Fitting a nanobody to a plant autophagy-related protein

This site on an autophagy-related protein from flowering plants posed a mixed chemical problem. Hydrophobic and aromatic side chains lay along a strand and a neighboring helix, bordered by lysines, arginines and an aspartate. A binder had to cover the greasy parts while accommodating the charges and the strand's exposed backbone.

The target sequence: MAKSSFKLEHPLERRQAEAARIREKYPDRIPVIVEKAERSDIPDIDKKKYLVPADLTVGQFVYVVRKRIKLSAEKAIFIFVKNTLPSTAAMMSAIYEESKDEDGFLYMTYSGENTFGSM

The starting nanobody: QVQLQESGGGLEQPGGSLRLSCATSGVISGMLLTGWYRQAPGKQRELVATFNSDGNPTYADFVEGRFTISRDNAKNTVYLQMNGLRPEDTAVYYCHALIYSKGREHIESYWGQGTQVTVSS

Modelled complex:
Amino acid sequence: MAKSSFKLEHPLERRQAEAARIREKYPDRIPVIVEKAERSDIPDIDKKKYLVPADLTVGQFVYVVRKRIKLSAEKAIFIFVKNTLPSTAAMMSAIYEESKDEDGFLYMTYSGENTFGSM
Amino acid sequence: QVQLQESGGGLEQPGGSLRLSCATSGVISGMLLTGWYRQAPGKQRELVATFNSDGNPTYADFVEGRFTISRDNAKNTVYLQMNGLRPEDTAVYYCHALIYSKGREHIESYWGQGTQVTVSS
Repeated sequence: MAKSSFKLEHPLERRQAEAARIREKYPDRIPVIVEKAERSDIPDIDKKKYLVPADLTVGQFVYVVRKRIKLSAEKAIFIFVKNTLPSTAAMMSAIYEESKDEDGFLYMTYSGENTFGSM
Repeated sequence: QVQLQESGGGLEQPGGSLRLSCATSGVISGMLLTGWYRQAPGKQRELVATFNSDGNPTYADFVEGRFTISRDNAKNTVYLQMNGLRPEDTAVYYCHALIYSKGREHIESYWGQGTQVTVSS
């Protein structure tokens, strides 16, 4: 059972208001919450909230996350949306429209393992 | 503000070479990626090569070792050396930069105006 710490720390109404504010002020940005998968032995990320360009690919965003957690080039990272591994060629805007949360954020979980929720 | 200006495009014969340049001006602190994309008529824009802030290049499969991306930090310029040109390389080539802004919460995408590369016999 995977739970978002961002959702635990912030009530739905506050999250909805924030996502709406971002979309109104920056209509060409995708609001993304990035969190580490439970039990993954990969480094923690220091900032969870990102506003990304709509034309960014998933693969480019994976590089952003790698750089943020200072992951060395030889180590694997996988980023999941709703427990599914999206194509690295997919545009973040397409993923957002398909998989955004009810609060208006796109939630992504990163792991060093190819299987979401692995021990 | 960041501005990107491409140059070096032109007409070439199959097997020929061109060197594209992308000069960057403005505040470039927080640079994450720079790279080259291309768009042929009737096709979607596609990645050609990237150069991350750590100095590591990445290439699309179709490059097949023919192109080399490089950087001159003193001139804030990124280059694409294109060798072994083929007719299918004909496209507008765009320079792209991905940069942090606003306390590193925003990720900004900047594009140049493009430079035409035409390869024909």

Numbering runs sequentially along each chain, without an antibody numbering scheme. All structures were computed, and every change in binding reflects a model's assessment of the predicted interface rather than a measurement.

At the start, the binder's CDR3 paired backbone to backbone with the target strand at L51, while CDR1 and CDR2 met the target helix at Q60 and Y63. Each round edited the incumbent, the best design so far, and was compared with it.

Round 1 combined H96F and G103Y in CDR3, where H96 had grazed target Q60 and G103 target K47. The predicted verdict was destabilizing for binding. The variant had no reliable placement on the target, so neither new aromatic could be singled out, and the starting design stayed.

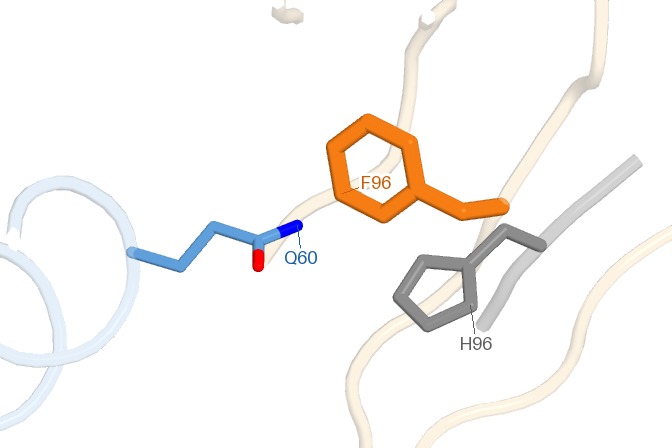
H96F beside target Q60, with the old side chain gray, the new one orange and target residues blue. Each close-up shows one of several predicted models, with close polar atoms joined by dashes; the text counts only contacts that most of the models share.

Round 2 made D54F and H106F. In CDR2, D54 had brushed target Y63 and K67, while H106 in CDR3 had rested on target Y26 and L51. In this model, the pair appeared to leave the binder no better or worse at binding, and it was not kept. F54 only skimmed target A73, and although the binder's I107 backbone gained a hydrogen bond to target R29, F106 had the same partners as histidine. The phenyl rings apparently found little new to bury.

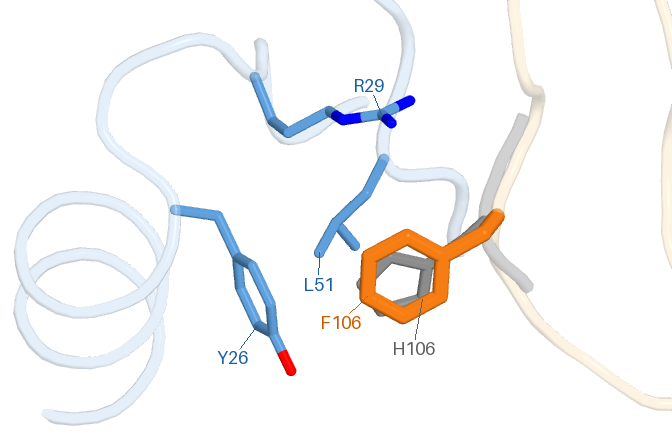
H106F with target Y26, R29 and L51.

Round 3 tried L98D and E105N in CDR3. L98 had lain against target L56, and E105 had paired its backbone with target L51. There was reason to expect weaker binding, and both edits were dropped. No dependable pose emerged, though a carboxylate would plausibly be a poor partner for leucine.

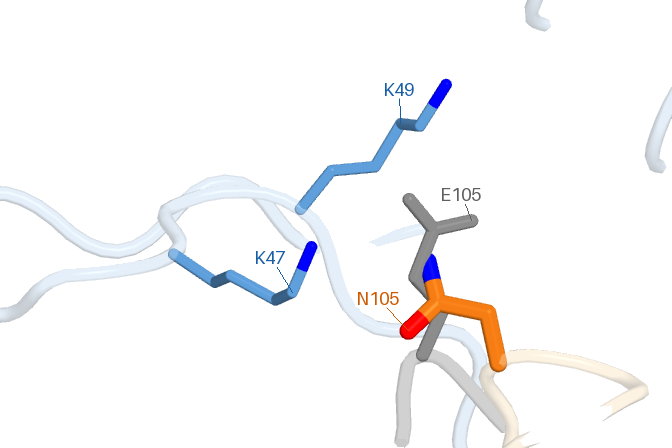
E105N laid onto the earlier design's pose, with target K47 and K49.

Round 4 brought N52I and S109Y, replacing residues that had packed against target Y63 and P53, respectively. As far as predicted binding went, the pair was detrimental and was discarded. The model could not place this variant with confidence, leaving the cause unresolved.

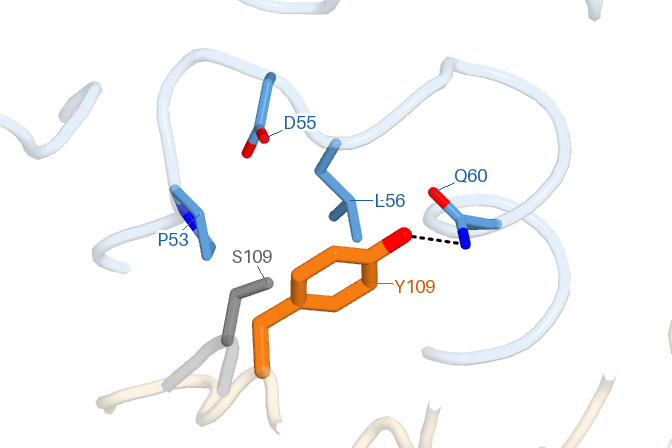
S109Y with target P53, D55, L56 and Q60.

Round 5 paired D54Y with K102Q. D54 had lightly touched target Y63 and K67, and K102 in CDR3 had no consistent partner. The computed effect on binding was destabilizing, so the incumbent stood. The pose was too uncertain to reveal why.

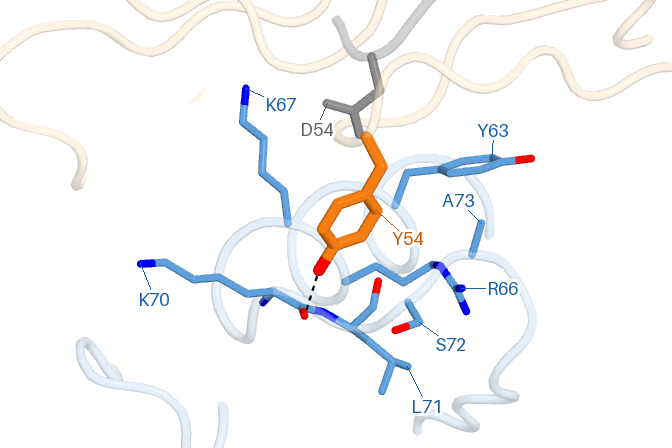
D54Y with target Y63, K67, A73 and their neighbors.

Round 6 made D54V, at the same marginal contact, and E105Q, at the backbone pairing with target L51. The model suggested a poorer binder, and the edits were set aside. Both removed a negative charge facing a rather basic site, but without a trustworthy pose that explanation remained a guess.

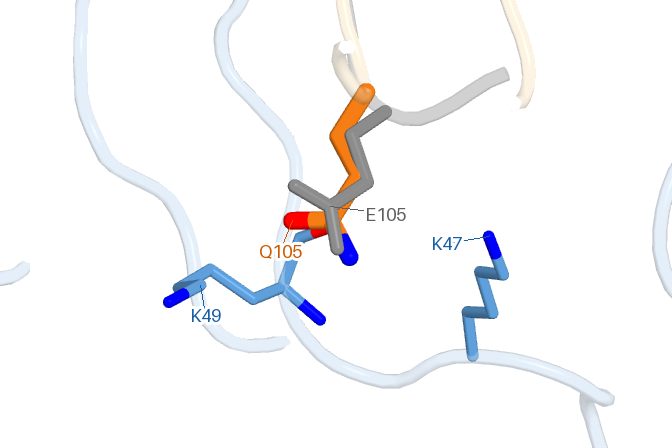
E105Q with target K47 and K49.

Round 7 combined L33K and N52V. L33 in CDR1 had packed against target Q60 and Y63, and N52 against Y63. Binding was expected to weaken, and neither edit was retained. Again there was no convincing pose. Burying a lysine could have been costly, but its effect was not separated from the valine's.

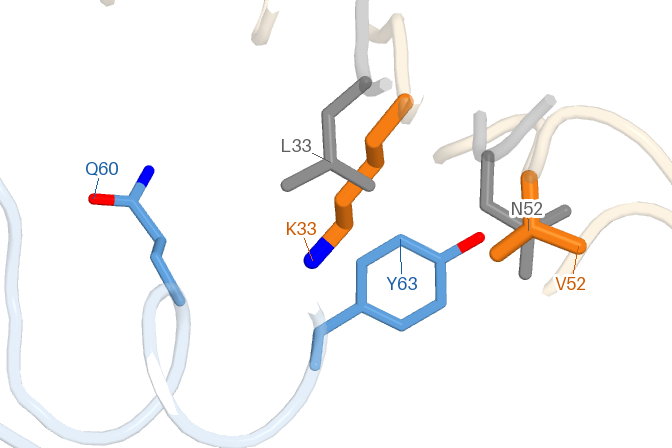
L33K and N52V with target Q60 and Y63.

Round 8 changed one residue, I107L. The isoleucine had paired its backbone with target L51 and sat against target V52, P53 and V64. For predicted binding the edit was beneficial, and the variant became the incumbent. Leucine kept the pairing, traded target V52 for F61, and hydrogen-bonded through its backbone to target R29. Elsewhere, binder L32 met target V64, and binder S53 hydrogen-bonded to target Y63. Moving the side chain's branch outward may have let this design seat better overall.

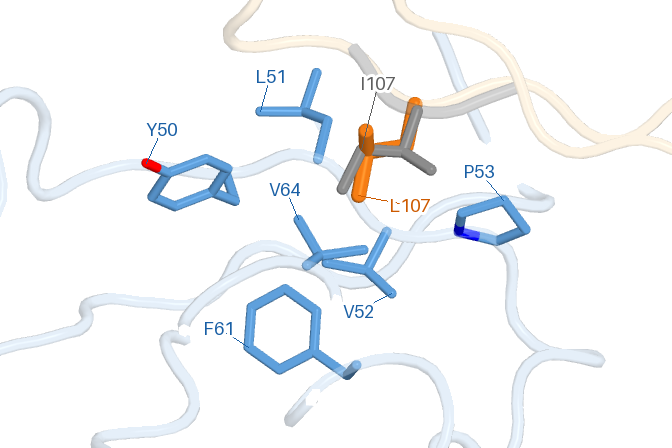
I107L among target Y50, L51, V52, P53, F61 and V64.

Round 9 introduced Y100W and G103R in CDR3. Y100 had leaned on target R68, and G103 now had no steady contact. The modelled verdict was stabilizing, and both edits were carried forward. W100 spanned target K47, Y50 and R68, while R103 found no lasting partner. Binder R104 left its like-charge encounter with target R68, and binder E105 lost its pairing with target L51. A broad indole suits aromatic and cationic neighbors, making tryptophan the likelier contributor, although it was never tested alone.

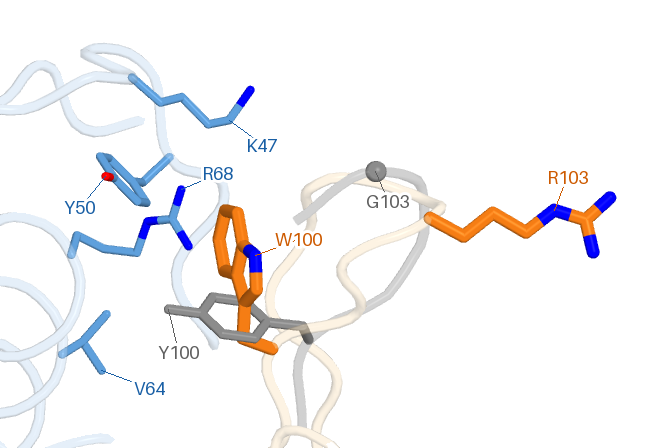
Y100W and G103R with target K47, Y50, V64 and R68.

Round 10 tested L107F, where leucine had nestled against target V52, P53, F61 and V64. In this model the binder became much worse at binding, so leucine stayed. Phenylalanine touched target Y50 in place of F61, and contacts from binder L32 to target K67 and from the binder's D54 backbone to target Y63 disappeared. The rigid ring probably fitted the hollow badly and shifted the other loops.

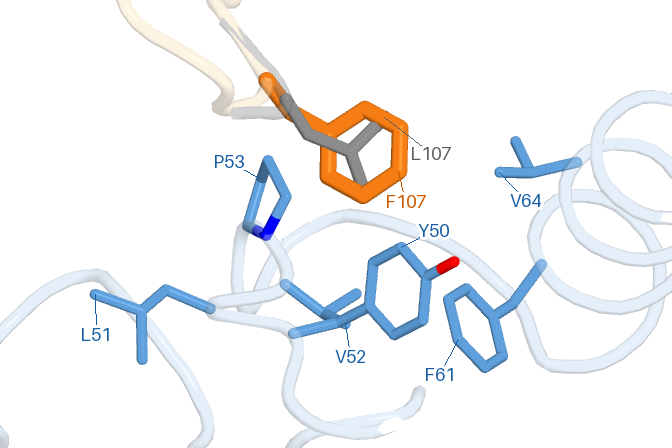
L107F among target Y50, V52, P53, F61 and V64.

Round 11 made N52D and S53K in CDR2. N52 had packed on target Y63, and S53 had hydrogen-bonded to it through both backbone and side chain. There was reason to expect far weaker binding, and the pair was rejected. D52 still touched the tyrosine, but K53 lay against target K67. Binder S53's hydrogen bonds were gone, as were binder D54's to Y63 and the packing of binder L32 on K67. Those losses and the adjacent positive charges offered a likely explanation, without apportioning blame.

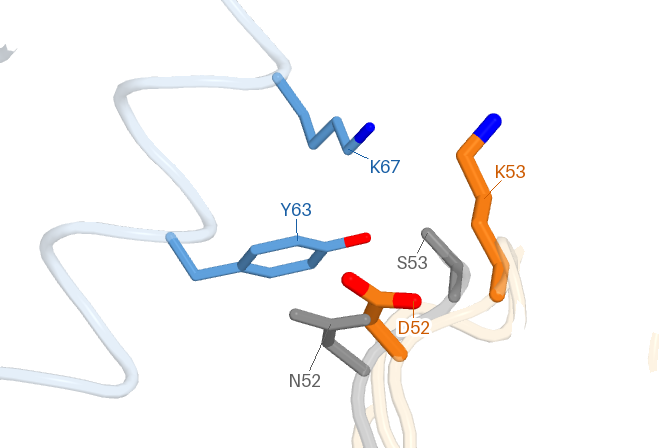
N52D and S53K with target Y63 and K67.

Round 12 tried E105Q alone, with the glutamate by now only grazing target K47. As far as computed binding went, it was neutral and was not adopted. Glutamine brushed target K47 and R68, suggesting that this peripheral charge mattered little. That cast suspicion on D54V in round 6, although the background had since changed.

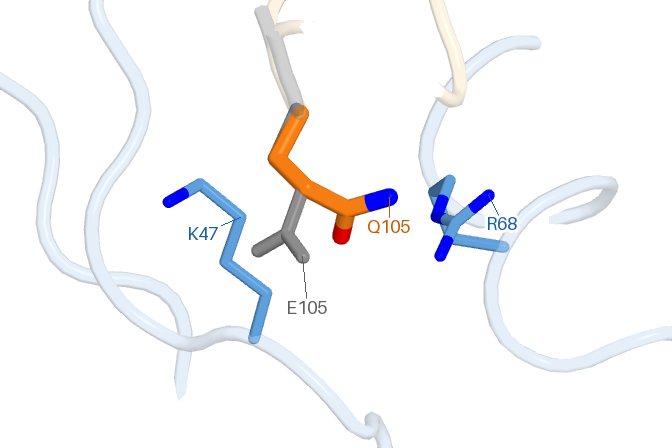
E105Q with target K47 and R68.

Round 13 combined L33P and D54E. L33 had packed against target Q60 and Y63, while D54 now hydrogen-bonded to Y63 and formed a salt bridge with target K67. The prediction was strongly destabilizing, and the incumbent remained. No credible pose was found. Proline could have distorted CDR1, or the longer acid could have overshot its partners.

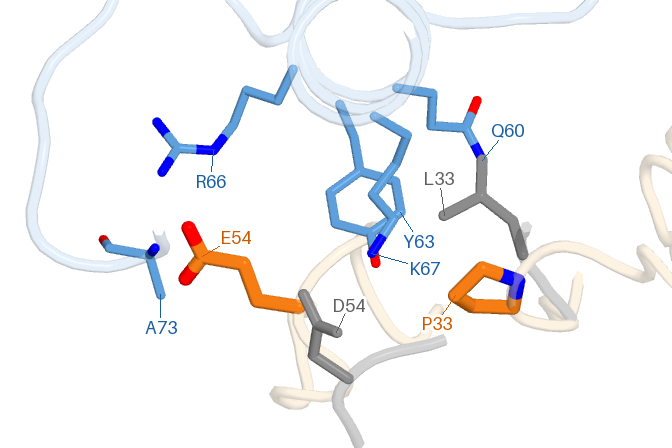
L33P and D54E laid onto the earlier design's pose, with target Q60, Y63 and K67.

Round 14 made L33M and L107I. L33 had contacted target Q60 and Y63, and L107 the hollow around target P53 and F61. Modelled binding appeared about unchanged, so both leucines stayed. Methionine kept the same partners, while isoleucine lost target V52 but reached F61. Leucine's earlier advantage therefore seemed to depend on context, unless methionine had offset a loss.

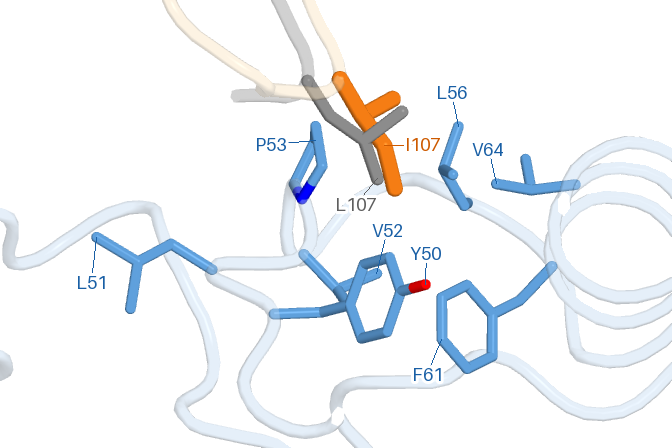
L107I with target V52, P53, F61, V64 and their neighbors.

Round 15 tested L98A, shortening the side chain that covered target L56. Binding was expected to be much weaker, and L98 was retained. Alanine made no steady contact, and a salt bridge gained between binder E108 and target R29 did not compensate. The leucine pair was probably an important hydrophobic seal, consistent with the round that included L98D.

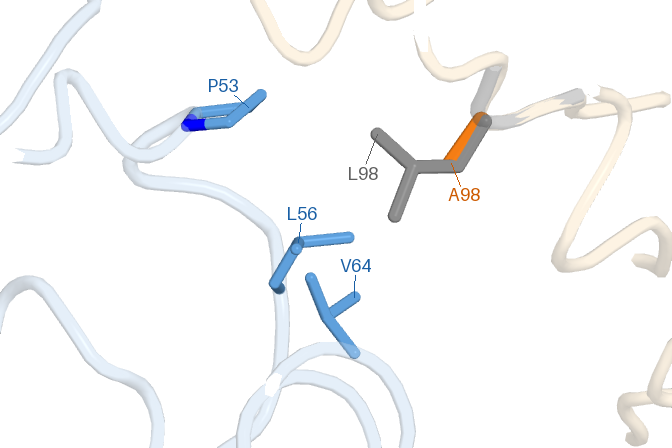
L98A with target P53, L56 and V64.

Round 16 made N52T, at the residue packed against target Y63. The edit was predicted to be beneficial and entered the incumbent. Threonine still touched the tyrosine, and binder T50 gained a hydrogen bond to target Q60. A compact, branched side chain may have suited the ring and settled CDR2.

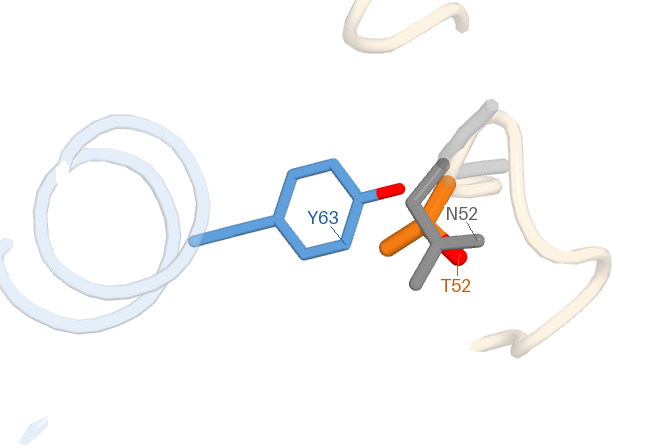
N52T against target Y63.

Round 17 paired T52V with H106D. T52 had rested on target Y63, and H106 on target L51. The computed verdict was stabilizing, and both edits were kept. Binder V52 stayed on the tyrosine, while D106 packed against target Y50 and L51 and hydrogen-bonded to the L51 backbone. The binder's E105 backbone bonded to target K47, and binder L107 picked up target F61 again. Against that, binder L33, S53 and D54 each lost a contact with Y63, and binder R104 approached the like-charged target R29. Aspartate may have secured the strand edge, but neither edit was isolated. Valine's acceptability here pointed toward L33K as the trouble in round 7, albeit in another background.

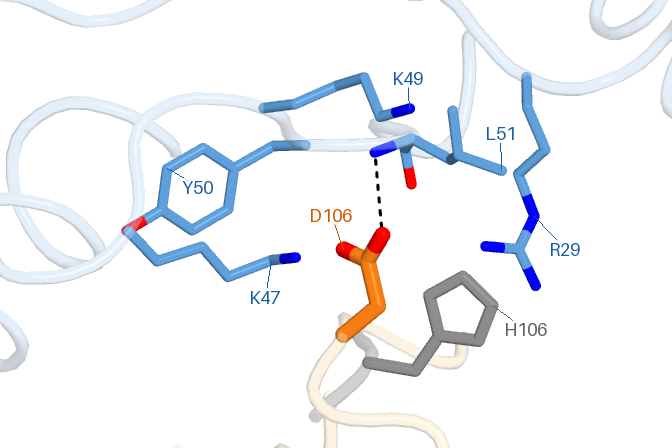
H106D with target R29, K47, K49, Y50 and L51.

That variant was the best overall. It carried N52V, Y100W, G103R, H106D and I107L, had a confidently modelled interface, and was predicted to bind far better than the start.

Its sequence: QVQLQESGGGLEQPGGSLRLSCATSGVISGMLLTGWYRQAPGKQRELVATFVSDGNPTYADFVEGRFTISRDNAKNTVYLQMNGLRPEDTAVYYCHALIWSKRREDLESYWGQGTQVTVSS

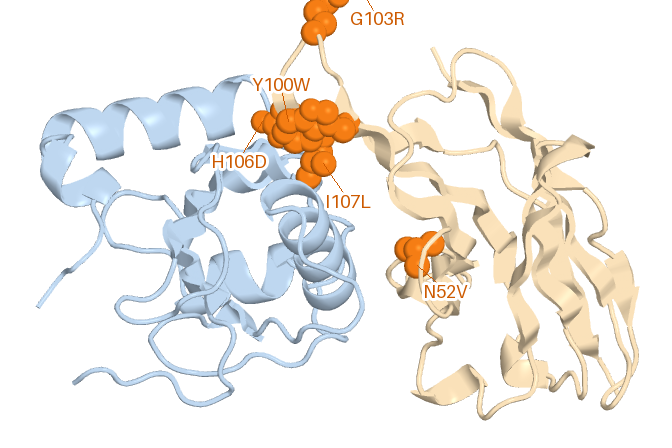
The whole complex, with the target pale blue, the binder pale orange and side chains that differ from the start as orange spheres.

The predictions favored an aliphatic core in CDR3, with binder L98 covering target L56, and leucine or perhaps isoleucine at binder position 107 against target P53, F61 and V64. Around it, they favored a broad aromatic at 100 beside target K47, Y50 and R68, and a short hydrogen-bond acceptor at 106 for the target L51 backbone, though both arrived in paired edits.

Along the helix, the favored binder had threonine or valine at 52 against target Y63, an aspartate at 54 for target Y63 and K67, and leucine or methionine at 33 beside target Q60. Binder Y37 and T50 hydrogen-bonded to Q60, and framework R45 formed a salt bridge with target D55, but these positions went untested. The clearest things to avoid were shrinking binder L98 and putting phenylalanine at 107. Lysine or proline at 33 and lysine at 53 were also suspect, on the weaker evidence of paired edits.